# Reading a minibinder interface on histidine ammonia-lyase

Let us begin with a glutamate. It sat between two isoleucines on a helix of our target, histidine ammonia-lyase from Pseudomonas, a charge amid largely greasy side chains. Every structure and binding outcome here was predicted by computation rather than measured.

The target segment: MSRKLESVLAIEILVGCQALDFHEVGKASSATRALYELVRSRVPVANEDRAFYADIVAVTEQLREGEVLAVIDRVLANL

The starting 80-residue minibinder: MSEEEFIEYFKEVYESADDDEDDDDLIARIFGSPVAADQFKSPEMAEKGVVFASLFAYAMKKGLSLEEAEEIARKIYYAN

That glutamate, target E12, hydrogen-bonded to binder Y9. The binder's first two helices covered the surrounding surface, while its fourth reached from target T32 to D73. We will compare each mutant with the reference, meaning the best design up to that point.

## Y to H at position 9, V to M at 51, Y to F at 58

This combination was predicted to be neutral, and the reference stayed. Binder H9 kept the hydrogen bond to target E12, and M51 shifted from target T32 to A31 and L35. In helix 4, F58 lost the bond to target D73 but still lay against L69, I72 and L76, suggesting that the hydroxyl was dispensable.

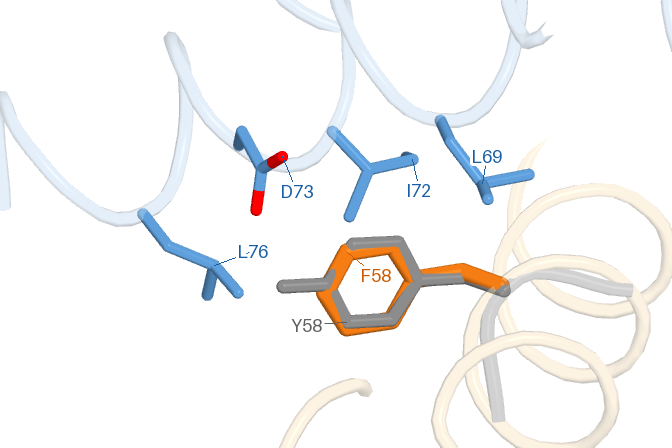
Y to F at position 58, with the old side chain gray, the new one orange, and target L69, I72, D73 and L76 blue. These views use one predicted model apiece and draw its polar contacts as dashes; the text follows the consensus of the predictions, so the two can differ.

## F to W at position 6, F to L at 31

The pair was predicted to be harmless, though it was not kept. Binder position 6 had no lasting contact either way. In helix 2, F31 had covered target I11, L14, V15, Q18 and F52; leucine reached only V15 and F52, which apparently sufficed.

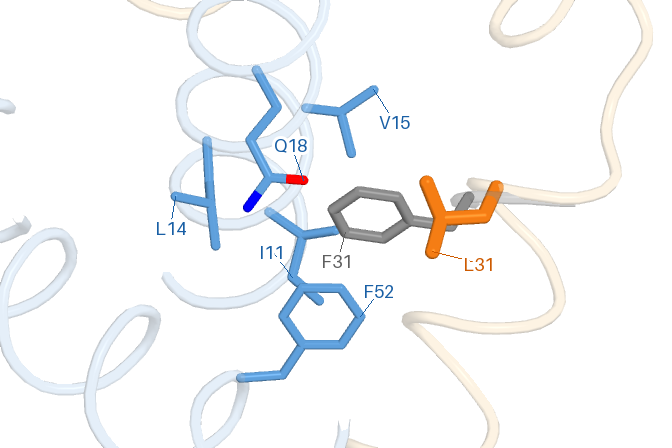
F to L at position 31, with target I11, L14, V15, Q18 and F52.

## I to L at position 30, S to L at 54, Y to R at 58

The modelled interaction got much weaker. Binder L30 let go of target E12, L54 added target V68 and I72, and R58 formed a salt bridge with target D73. Those contacts hardly explained the drop, although losing the aromatic ring was one possible cause.

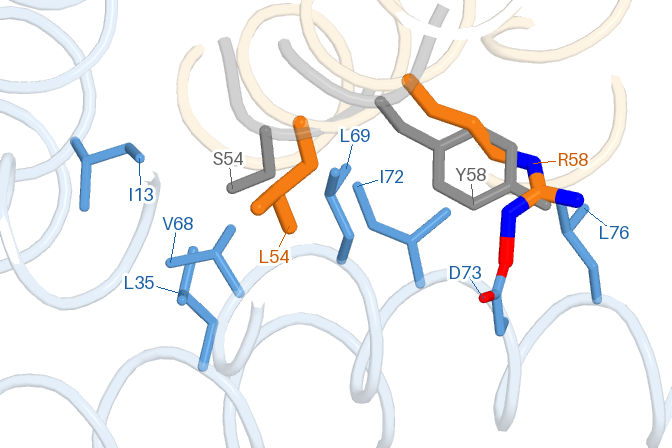
Y to R at position 58 and S to L at 54, with target L35, V68, I72 and D73.

## Y to F at position 14, P to L at 43, N to S at 80

This mutant was about level by the score and was set aside. Binder F14 still met target L5, and S80 still met target S29. Early in helix 4, L43 extended beyond target H23 to K27 and A28, without evident reward.

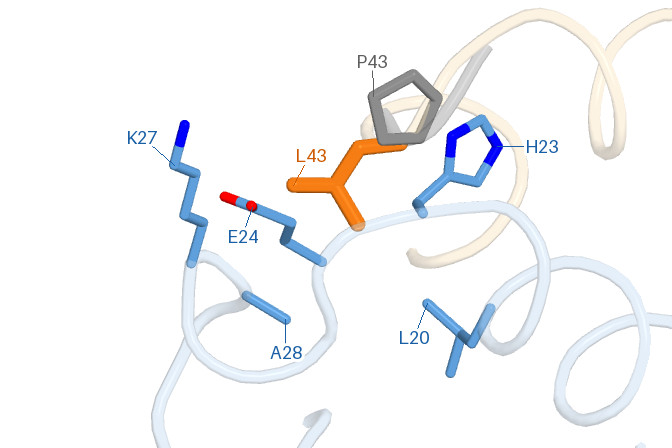
P to L at position 43, with target H23, K27 and A28.

## V to R at position 13, S to D at 42, L to M at 55

These mutations were predicted to be beneficial, and all three entered the reference. In helix 1, R13 kept valine's contact with target V8 and added a salt bridge to E12, which binder Y9 released. Arginine plausibly suited this spot, offering a hydrocarbon stem and a charged tip. Binder D42 only grazed target H23 and M55 rested on target I72, like their predecessors, but no mutation was tested alone.

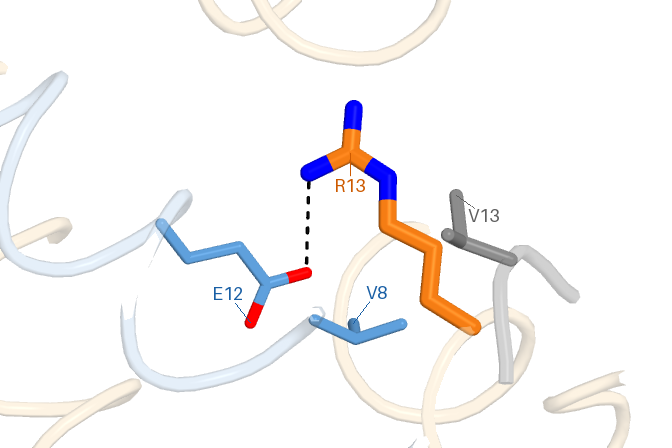
V to R at position 13, with target V8 and E12.

## S to W at position 54, A to Y at 57

The pair was predicted to be strongly deleterious. From helix 4, S54 had touched just target L35, whereas tryptophan also reached I13, V39, V68 and others. Binder Y57 bonded to the backbone of target L63 but left L9. Perhaps two large rings a turn apart crowded the helix.

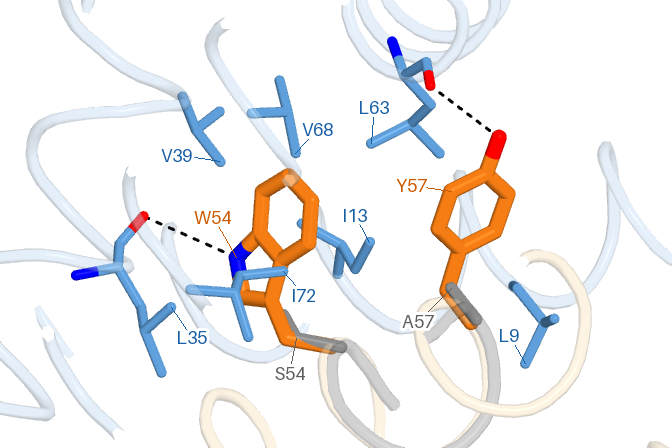
S to W at position 54 and A to Y at 57, with target L9, I13, L35, V39 and L63.

## F to N at position 10, F to L at 56, I to Q at 76

The mutant was far inferior by the score. Binder L56 settled against target L9, but N10 lost target E12, and Q76, in helix 5, lost target A31, V75 and L76. Polar amides probably made poor substitutes for hydrophobic packing.

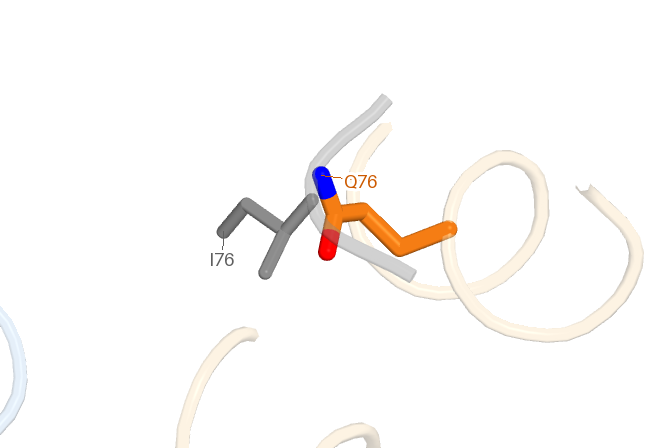
I to Q at position 76, with the old binder laid onto the new pose and no target residue near enough to draw.

## M to I at position 55, K to I at 62

Here the modelled interaction got weaker. Binder I55 still touched target I72, and I62 gained a firmer contact with target L69, so local packing gave little explanation. Two beta-branched residues may have strained helix 4, or the lysine's charge near target D73 may have mattered.

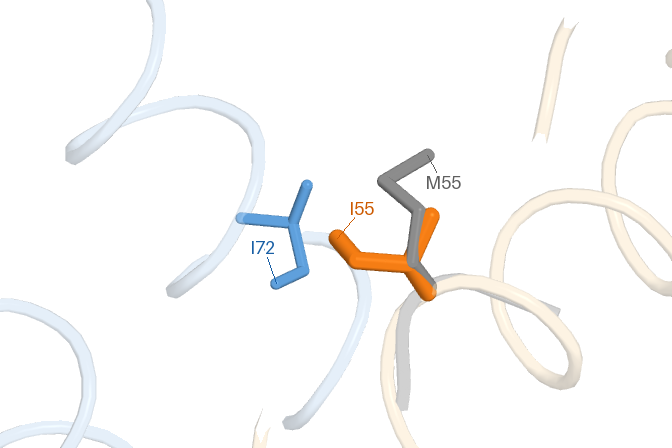
M to I at position 55, with target I72.

## D to N at position 19, S to N at 54, Y to N at 58

This set was predicted to be very harmful. In a binder loop, N19 lost the hydrogen bond to target S2. Binder N54 lay among target I13, L35 and V68, while N58 kept target L69 and I72 but lost D73. Burying amides in such oily surroundings was probably costly.

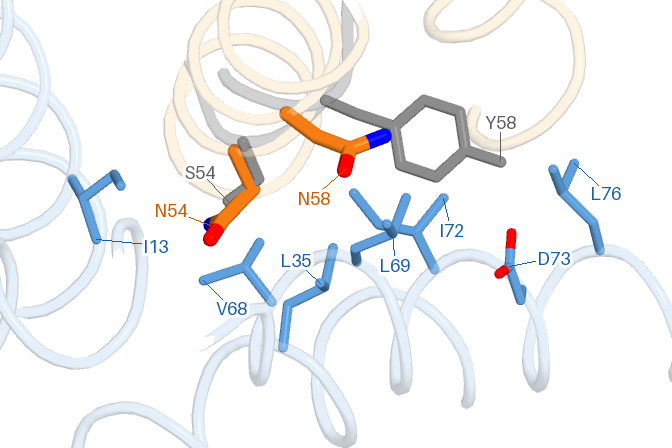
Y to N at position 58 and S to N at 54, with target I13, L35, V68, L69, I72 and D73.

## D to Y at position 19, V to F at 50, K to V at 62

The result was inferior by the score. Binder Y19 traded the bond to target S2 for contact with K4 and V8, and V62 met target L69. In helix 4, V50 had nestled against target G16, C17 and L35. Phenylalanine spread as far as target Y36 and V39, while binder A46 lost target L20, hinting that the ring was too bulky.

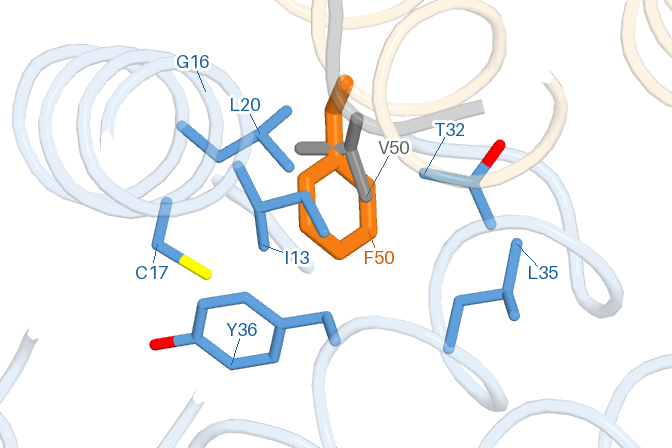
V to F at position 50, with target G16, C17, L20, L35 and Y36.

## R to Q at position 13, I to T at 30, K to L at 62

Together these were predicted to be deleterious. Binder Q13 gave up the salt bridge to target E12, T30 lost target V8, and L62 leaned on target L69. Binder Y9 regained its bond to that glutamate, apparently without making up for the losses.

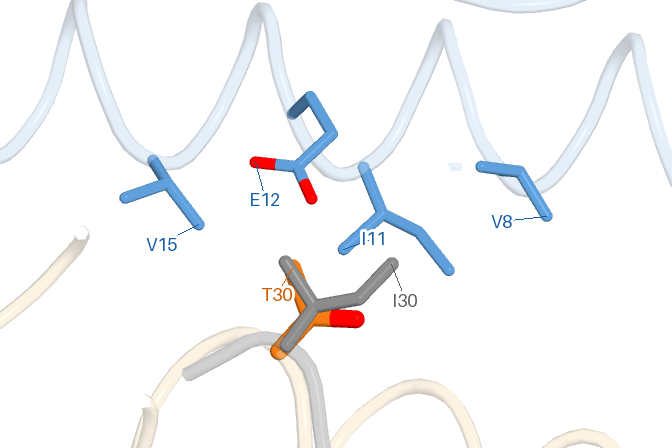
I to T at position 30, with target V8, I11 and E12.

## F to H at position 10, S to F at 54, K to R at 62

The modelled interaction was essentially unchanged, and the reference stood. Binder H10 stayed on target E12, and R62 formed a salt bridge with target D73. Notice that F54 fitted among target I13, L35, V39, V68, V71 and I72, so bulk at 54 was tolerable, at least in this company.

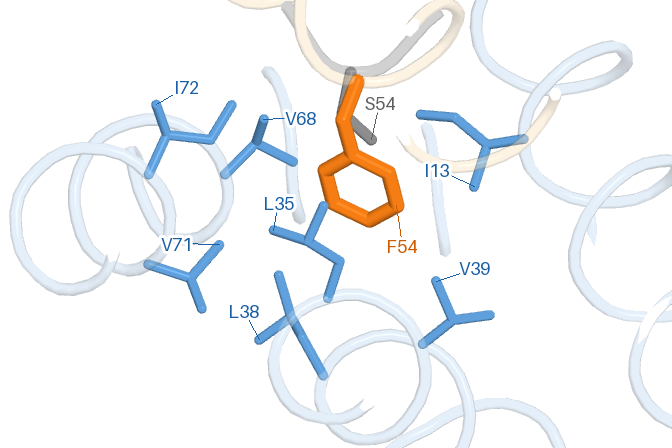
S to F at position 54, with target I13, L35, V39, V68, V71 and I72.

## Y to E at position 14, E to R at 47

This pair was predicted to be harmful. Binder E14 kept target L5 but lost L9. In helix 4, E47 had hydrogen-bonded to target T32 and the backbone of S29. Arginine remained nearby but made neither bond, presumably because that site needed an acceptor.

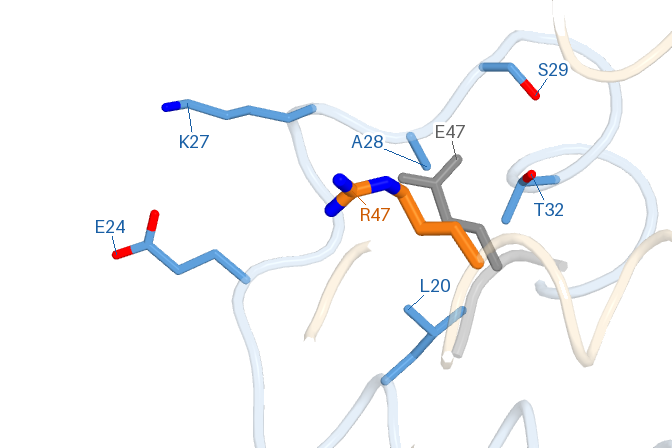
E to R at position 47, with target A28, S29 and T32.

## F to L at position 10, M to K at 60

The modelled interaction got stronger, and this mutant became the reference. Binder L10 still touched target E12, and Y9 recovered its hydrogen bond there. In helix 4, K60 kept target M1 and L5 but stopped touching E6 and L9. A positive charge near target E6 might have helped, but no salt bridge appeared, and the cause remained uncertain.

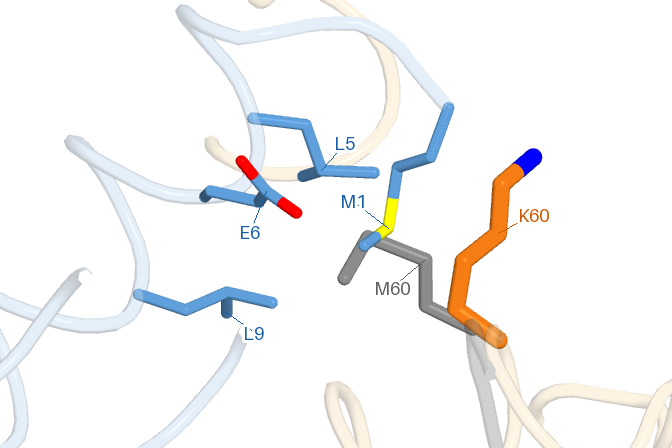
M to K at position 60, with target M1, L5, E6 and L9.

## L to I at position 26, P to L at 43, E to N at 47

By the score, this mutant was inferior. Binder I26 added target K4, and L43 added target K27. Binder N47 preserved the hydrogen bonds to target S29 and T32 and even made more. The contacts did not account for the decline.

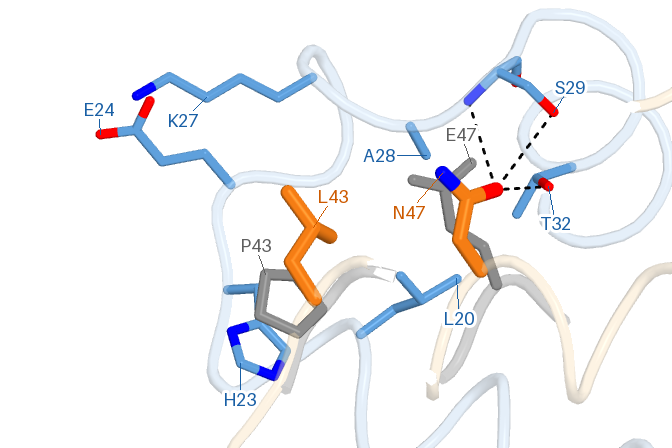
E to N at position 47 and P to L at 43, with target H23, K27, S29 and T32.

## S to D at position 16, A to D at 17, K to N at 62

The three were predicted to be deleterious. Binder positions 16 and 62 had little or no contact before or after. In the loop following helix 1, A17 had rested on target K4 and L5, whereas aspartate merely brushed S2 and K4. A small nonpolar residue seemed the better fit.

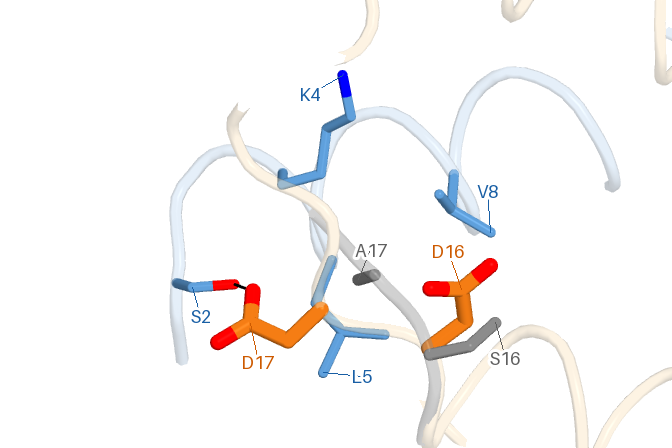
A to D at position 17 and S to D at 16, with target S2, K4 and L5.

## Y to R at position 14, F to G at 31, E to P at 47

The modelled interaction became far weaker. Binder R14 lost target L9, and G31 vacated the hydrophobic patch around target V15. Binder P47 touched target A19 and L20 and made no bonds to S29 or T32. Any of these losses could have contributed, and glycine and proline may also have unsettled their helices.

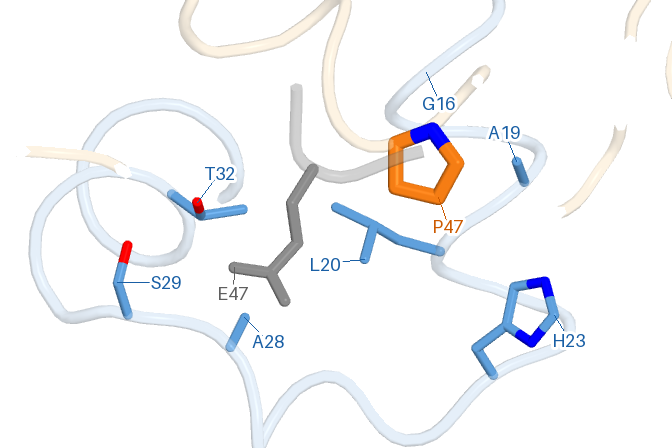
E to P at position 47, with target A19, L20, S29 and T32.

## What this target wanted from a binder

The best design overall combined F to L at position 10, V to R at 13, S to D at 42, L to M at 55 and M to K at 60. It was far superior to the start by the score, with a confidently predicted interface.

Its sequence: MSEEEFIEYLKERYESADDDEDDDDLIARIFGSPVAADQFKDPEMAEKGVVFASMFAYAKKKGLSLEEAEEIARKIYYAN

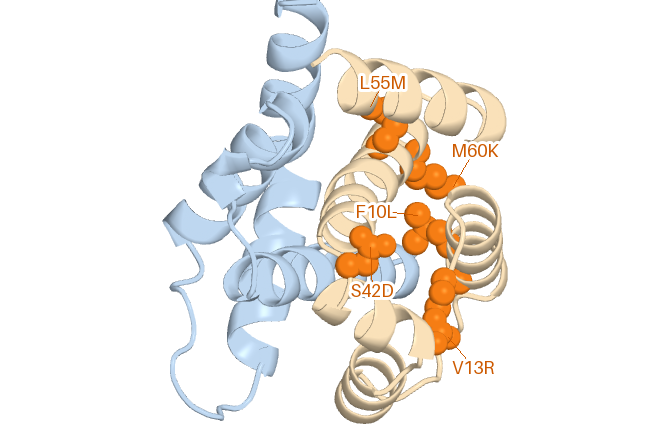
The final complex, with the target pale blue, the binder pale orange, and side chains differing from the start as orange spheres.

So what should we take away? Because mutations always came in groups, each lesson was an inference. The predictions favored broad hydrophobic coverage: binder L26, I27, I30 and F31 around target I11, a compact V50 against target G16, M55 and an aromatic residue at 58 on target I72, and I76 against target V75 and L76. They also favored well-placed polar partners, with arginine at binder position 13 for target E12 and glutamate at 47 for target S29 and T32. Leucine at 10 and lysine at 60 were favored as a pair, and every mutant lacking a positive charge at 62 fared worse.

The predictions disfavored mutants with charges at binder positions 14 or 17, amides at 58 or 76, glycine at 31, or large rings at both 54 and 57. Simply touching more of the target was no guarantee of stronger predicted binding.